The target was 4a-hydroxytetrahydrobiopterin dehydratase from Polynucleobacter, or possibly one domain of it: MRPLSKSNPPNSLNDFIADLPDWQVSADSKVLSREFIFPDFKSAFQFMSLCANLAEELNHHPDWSNSWNRVAVSLTTHSANALTQLDLTMAKTMDQFSKDVLAG

The starting design was an 87-residue minibinder: SVEREADRLAKEMFEKTLGKSSKEIISALEKELEKLEEISDELAILFLIKYIKRKKKNPLRAAAVGRAVEVADSIEELMMIVEAVFQ

Computed backbone of the complex, before any changes:
């Protein structure tokens, strides 16, 4: 896994986040964050359950919280003290899980 | 078809790598990818997706990993998924 850092060229960071328009990158470039909003708690829980299964398979777990229909997610790779490709994979897949839940 | 050939190659590789370490699996896959990429990127991508899916998982875990490989953007990302899944 190759981490991103503050000293990475701007186009490397832009390439990294090109598929993640709804995510925010922290000022130090170490954290991706997004809040997901659902119609109700059941939908938010379904989303979290899908994400939990992925997190277990990748051995990569989000820092997150849930309040009723909202799920606030923060992703980073603590062992690298930086963002890594696992954070990208998690974020892209979480986006798709939210679409799956909202479609269904 | 490309999909049938990818499945055949993935089955063969999975059988050859059964019980091997993550490092050995990555090395074997990298060697095979050199050959497959010369044939086509589509074949190499499908091969990796089918290889990842051959690891037995309960249905919920399988669905989650399946979605991750569907949205992956590159062979490099698929190899990262292999490394994570086959630890």
């Amino acid at each position: 896994m190759r981490p991103l850092s503050k000293s990475n060229p701007p186009n490397s960071l832009n390439d990294f986040i090109a598929d993640l328009p709804d995510w925010q990158v922290s000022a130090d470039s170490k954290v991706l964050s997004r809040e997901f909003i659902f119609p109700d708690f059941k939908s938010a829980f379904q989303f979290m359950s899908l994400c939990a299964n992925l997190a277990e398979e990748l051995n990569h777990h989000p820092d997150w919280s849930n309040s009723w229909n909202r799920v606030a997610v923060s992703l980073t790779t603590h062992s690298a003290n930086a963002l890594t490709q696992l954070d990208l994979t998690m974020a892209k897949t979480m986006d798709q899980f939210s679409k799956d839940v909202l479609a269904g | 078809s490309v999909e049938r050939e990818a499945d055949r190659l993935a089955k063969e590789m999975f059988e050859k790598t059964l019980g091997k370490s993550s490092k050995e699996i990555i090395s074997a896959l990298e060697k095979e990818l050199e050959k497959l990429e010369e044939i086509s990127d589509e074949l190499a991508i499908l091969f990796l997706i089918k290889y990842i899916k051959r690891k037995k998982k309960n249905p919920l875990r399988a669905a989650a990993v399946g979605r991750a490989v569907e949205v992956a953007d590159s062979i490099e990302e698929l190899m990262m998924i292999v490394e994570a899944v086959f630890q």

The site was largely helical, with hydrophobic target residues such as L54, L58 and F97 among the charged E56, E57, K92 and D100. On the binder's fourth helix, R61 formed salt bridges with target E56 and E57, A64 lay against target N53 and L54, and R67 paired with target D100. The fifth helix reached target Q85, T89 and K92 through E77, and target L58 through A84.

All structures and outcomes here came from computational prediction, not measurement, and real binding may differ. Each mutant was made from, and compared with, the best design so far, called the reference. Mutations always refer to the binder.

The first mutant, L60→K, was predicted to be tolerated. The leucine, on the fourth helix, only grazed target N53, and the lysine did the same. Trading a hydrophobic side chain for a charged one probably mattered little at so peripheral a position. The starting design remained the reference.

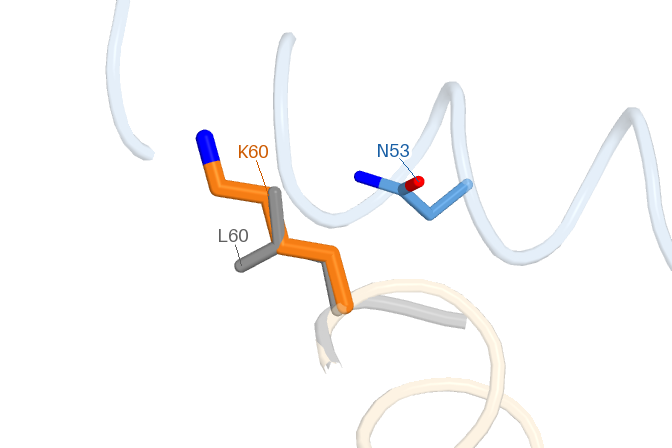
L60→K beside target N53, with the old side chain in gray, the new one in orange and target residues in blue. The close-ups each come from a single predicted structure, whose polar contacts are dashed; only those that persist from model to model count as bonds in the text.

With K57→L/R61→K/V71→A, predicted affinity fell sharply. The mutant could not be placed reliably on the target. In the reference, the loop residue K57 leaned on target E57, R61 bridged to target E56 and E57, and V71 rested against target K92 and Q96. Lysine keeps arginine's charge but lacks its broad hydrogen-bonding head, and alanine offers less surface than valine. Any of the three mutations could have been responsible.

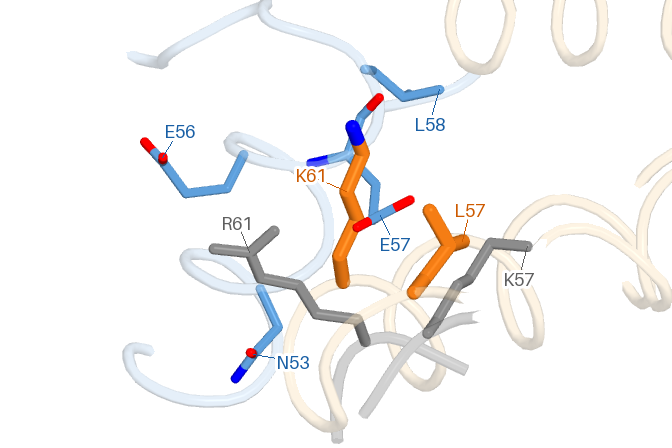
R61→K and K57→L laid onto the reference pose, with target N53, E56, E57 and L58.

L60→I was predicted to be severely damaging. Isoleucine sat more closely against target N53 than leucine had, but binder E77 lost its hydrogen bond to target T89. Since lysine had been accepted here, the trouble may have been shape: isoleucine branches next to the backbone, which can be awkward in a helix. The contacts alone hardly explained so large a loss.

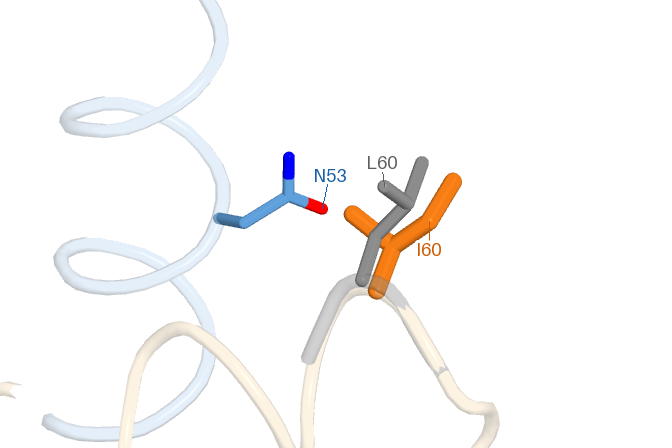
L60→I next to target N53.

The predicted effect of V65→R was strongly negative. On the fourth helix, arginine kept valine's contact with target E57 and added a salt bridge to it, but the binder shifted. Its R61 gained a hydrogen bond to the backbone of target E56 while leaving N53, and its E77 lost the bond to target T89. Accommodating the long side chain apparently cost more than the new charge pair returned.

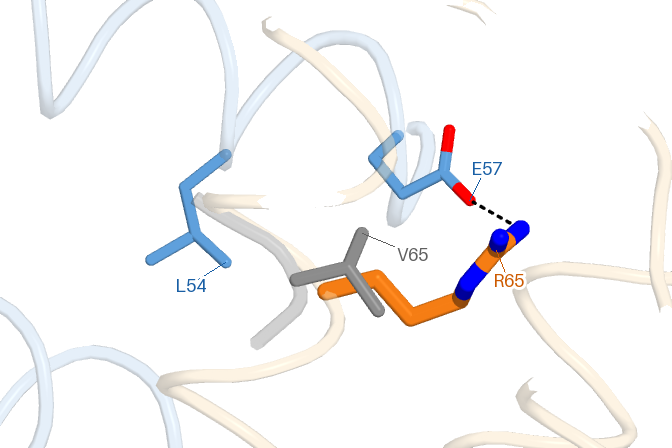
V65→R with target L54 and E57.

Predicted affinity rose with R8→K/L60→K/A84→R. Position 8, on the first helix, made no lasting target contact with either side chain, and position 60 still only brushed target N53. Where A84 had simply touched target L58, arginine lay along L58 and L86 and hydrogen-bonded to the backbone of L58 and N59. Elsewhere, binder K57 gained a salt bridge to target E57, A68 met target L54, and M80 met target T89. The contacts pointed to R84, although this mutant alone could not separate the mutations. All three were carried into the new reference.

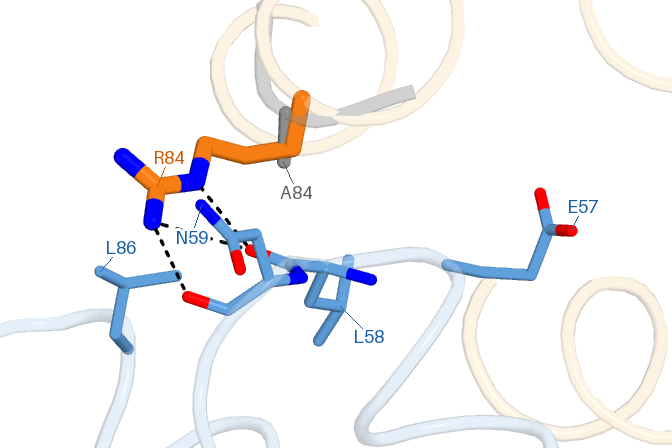
A84→R among target E57, L58, N59 and L86.

The reversal R84→A was predicted to be damaging. Alanine still touched target L58 and L86 but could not make the backbone hydrogen bonds. The pose moved, and binder K57 and A68 lost their new contacts with target E57 and L54. This isolated the contribution of R84. Arginine likely suited the spot because its hydrocarbon stem could cover leucines while its tip donated hydrogen bonds to backbone carbonyls. It stayed in the reference.

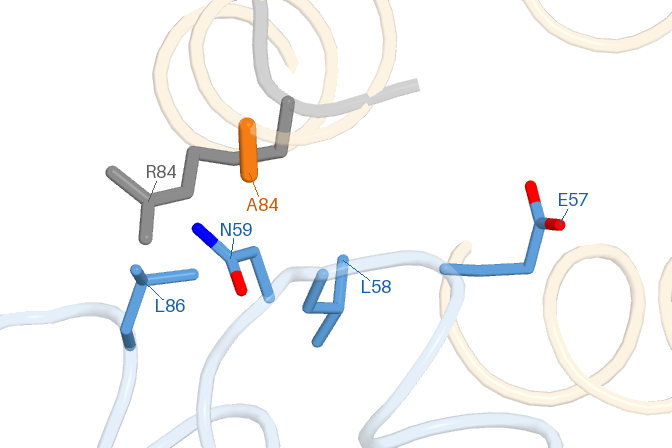
R84→A with target E57, L58, N59 and L86.

S74→N left predicted affinity essentially unchanged. In the loop before the fifth helix, serine had skimmed target L4 and S5, and asparagine skimmed target R2 instead. Neither small polar residue took a real hold on the target's N-terminal stretch, and the mutation was not kept.

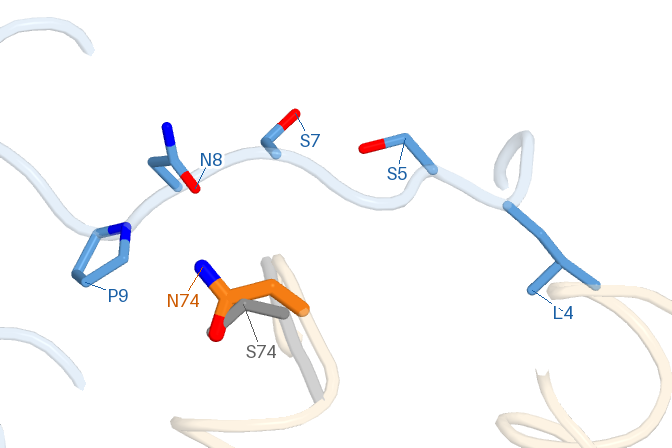
S74→N near target L4, S5, S7, N8 and P9.

R67→Q caused a steep fall in predicted affinity. No dependable binding mode emerged. From the fourth helix, arginine had stretched across target Q96 and F97 to form a salt bridge with D100. Glutamine is shorter and neutral, so it probably supplied neither the reach nor the charge. As a single mutation, it singled out R67 as a likely anchor.

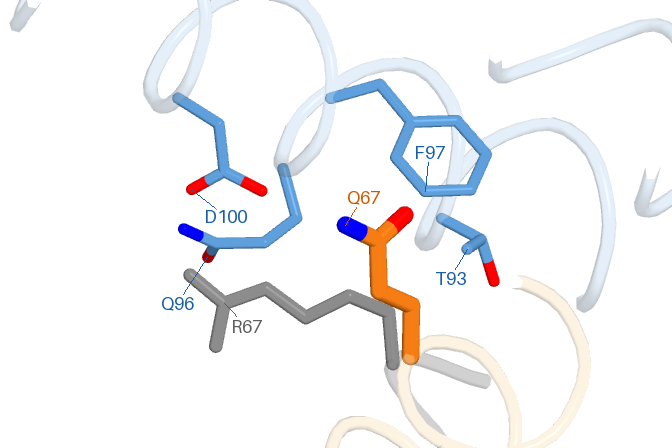
R67→Q superimposed on the reference pose, with target T93, Q96, F97 and D100.

For E37→V/V71→T/A72→Y, the predicted effect was heavily negative. The mutant's position on the target became uncertain. Previously, E37 on the second helix had lain against target K6, V71 had contacted target K92 and Q96, and the loop residue A72 had just reached target L4 and K92. Removing an acid beside a lysine, making valine's surface polar or crowding the loop with tyrosine could each have hurt.

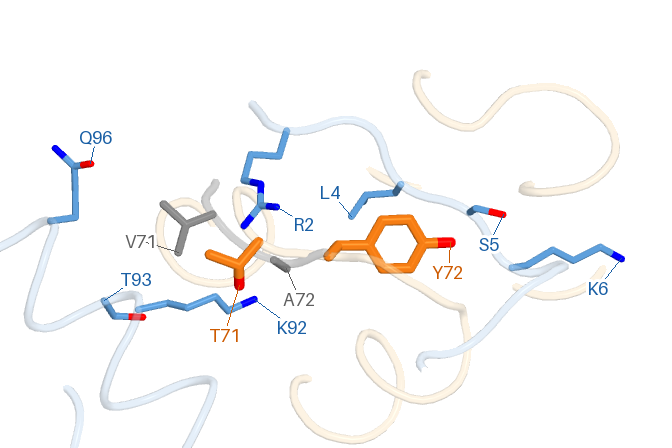
V71→T and A72→Y laid onto the reference pose, with target R2, L4, S5, K6, K92, T93 and Q96.

E37→L/V71→E/L78→Y was predicted to be very damaging. There was again no trustworthy complex to inspect. The mutations replaced the acid next to target K6, put a charge where V71 met target K92 and Q96, and enlarged a fifth-helix residue that had scarcely reached target L4. Glutamate might seem a natural partner for target K92, but binder D73 and E77 already paired with that lysine. Blame could not be assigned to any one mutation.

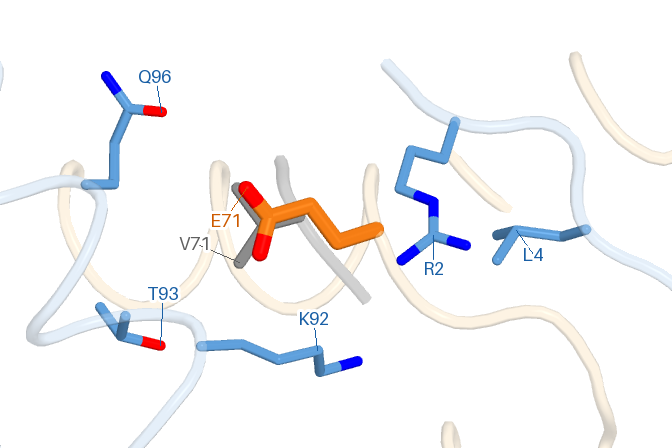
V71→E overlaid on the reference pose, with target R2, L4, K92, T93 and Q96.

The predicted effect of K57→N/I75→W/E77→W was neutral. Asparagine gave up the contact and salt bridge with target E57. On the fifth helix, W75 settled against target K6, which isoleucine had only brushed. W77 lost glutamate's salt bridge to target K92 but still hydrogen-bonded to T89, and its ring touched F16, Q85, T89 and K92. Binder E34 also gained a salt bridge to target K6, and E37 met target S5. New contacts may have offset the lost charge pairs, and the reference stood.

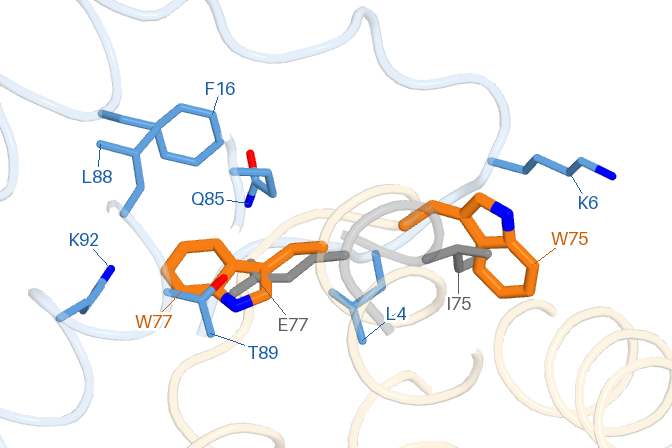
E77→W and I75→W with target L4, K6, F16, Q85, L88, T89 and K92.

Predicted affinity collapsed with R67→I/S74→F/R84→D. The model found no convincing placement. Isoleucine could not replace R67's salt bridge to target D100, and aspartate could not donate R84's hydrogen bonds to the backbone of target L58 and N59. Replacing either arginine alone had already been harmful in the predictions, so their joint loss was a plausible cause. The effect of phenylalanine near target L4 and S5 remained unknown.

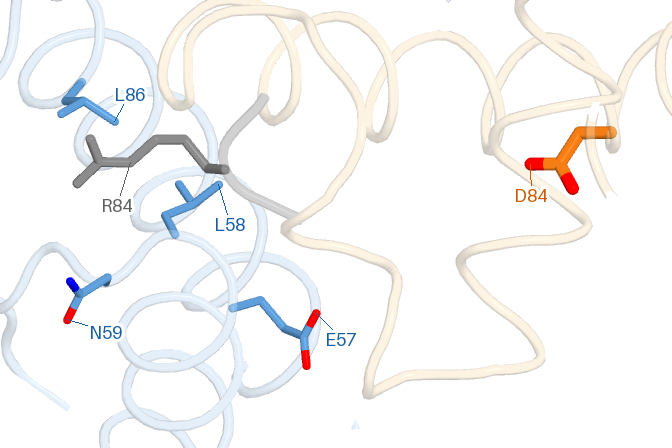
R84→D laid onto the reference pose, with target E57, L58, N59 and L86.

S74→G was predicted to be tolerated. Glycine lost serine's faint contact with target L4 and S5, and binder A68 slipped off target L54. Together with the asparagine result, this suggested that the side chain at 74 contributed little. The reference kept its serine.

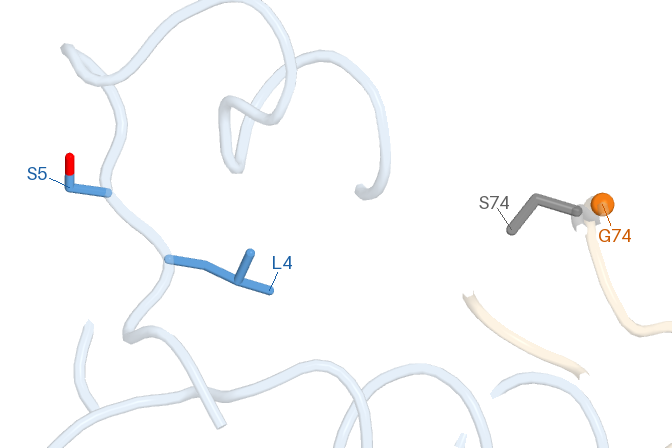
S74→G beside target L4 and S5.

With A64→L, predicted affinity dropped a long way. The binder no longer docked in a well-defined manner. Alanine had fitted against target N53 and L54, partway along the fourth helix. A larger hydrophobic residue can help where there is a cavity to fill, but here the helices probably lay too close to admit leucine.

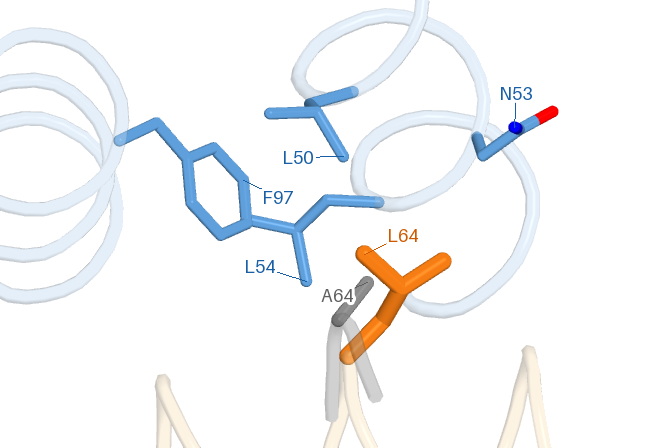
A64→L superimposed on the reference pose, with target L50, N53, L54 and F97.

I75→L had no appreciable predicted effect. A glancing contact with target S5 and K6 gave way to an equally light one with target L4, and binder K57 lost its salt bridge to target E57. That bridge therefore seemed dispensable. The mutation was not carried forward.

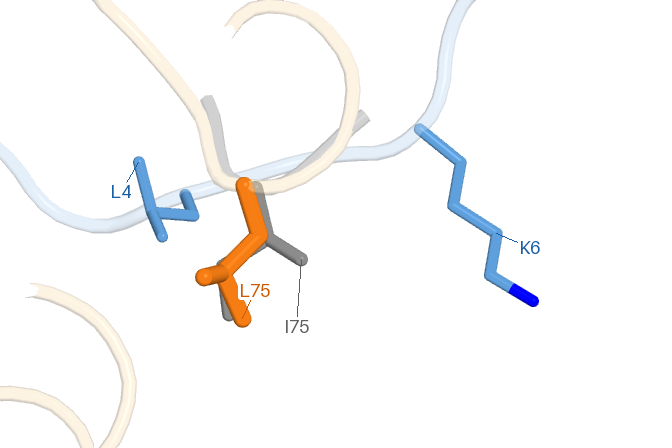
I75→L near target L4 and K6.

I75→F was predicted to be advantageous. Phenylalanine made no persistent target contact, not even isoleucine's light one with S5 and K6. The other changes lay elsewhere: binder K56 took over from K57 as a salt-bridge partner of target E57, R61 gained a bridge to target E56, and A68 met target T93, while V71 eased away from target K92. The ring may have adjusted the binder's own packing, but the contacts did not establish a cause. This mutant became the reference.

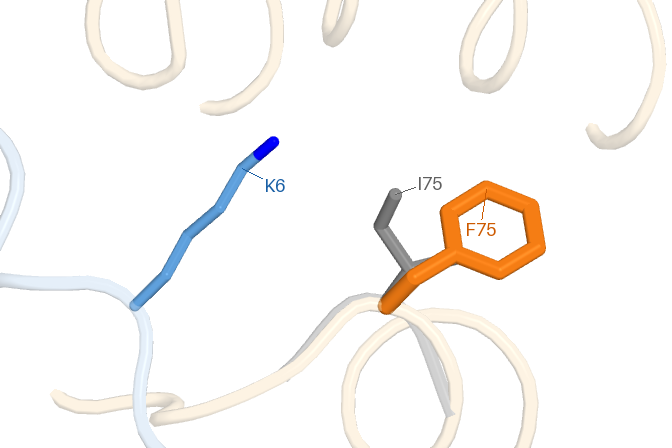
I75→F with target K6.

Predicted affinity held steady with E37→P. Glutamate, by now only grazing target K6, was replaced by a proline resting against target L4. Although proline often disrupts helices, this second-helix position accepted it. The acid was evidently not essential in this reference, but the mutation was not adopted.

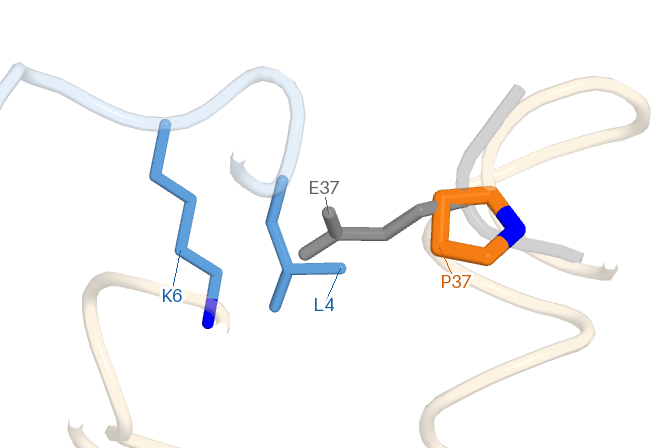
E37→P near target L4 and K6.

The predicted effect of V71→R/D73→N/R84→F was severely negative. The mutant's placement was too uncertain to read contacts from. V71, whose backbone had hydrogen-bonded to target K92, became a positive residue beside that lysine. Neutralizing the loop residue D73 relieved a like-charge approach to target D19 but also removed the charge that paired with K92. Phenylalanine could not make R84's bonds to the backbone of target L58 and N59. Each was a plausible liability, and their shares could not be separated.

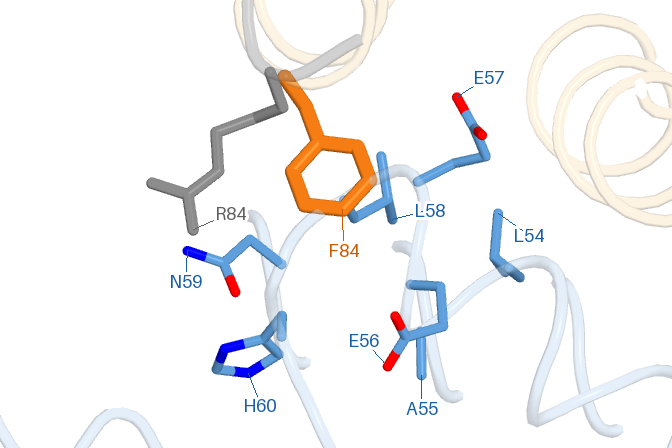
R84→F overlaid on the reference pose, with target L54, A55, E56, E57, L58, N59 and H60.

The best design overall carried R8→K/L60→K/I75→F/A84→R, with a confidently modelled interface and a predicted affinity far above that of the start: SVEREADKLAKEMFEKTLGKSSKEIISALEKELEKLEEISDELAILFLIKYIKRKKKNPKRAAAVGRAVEVADSFEELMMIVERVFQ

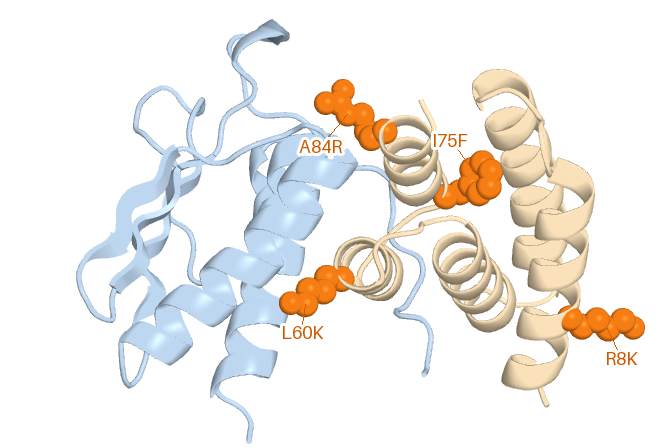
The final complex, with the target in pale blue, the binder in pale orange and the side chains that differ from the start as orange spheres.

For this target, the predictions favored a close-fitting fourth helix supported by the fifth, with arginines at key points. Binder position 67 called for a long, positive side chain crossing target Q96 and F97 to D100. Position 84 did best with arginine, covering target L58 and L86 and bonding to the backbone of L58 and N59. Against target N53, L54 and E57, the compact A64 and V65 were preferred.

Binder R61 engaged target E56 and E57, while V71, D73 and E77 gathered around target K92, with E77 also bonding to T89. These four were changed only in combinations, so their individual importance was less certain, although every mutant that altered V71 fared badly. Positions 37 and 74 allowed some variety, and phenylalanine was favored at 75, apparently indirectly. The predictions argued against giving up R67 or R84, adding bulk at 64, placing isoleucine at 60, or gaining a salt bridge, as at 65, at the price of displacing the binder.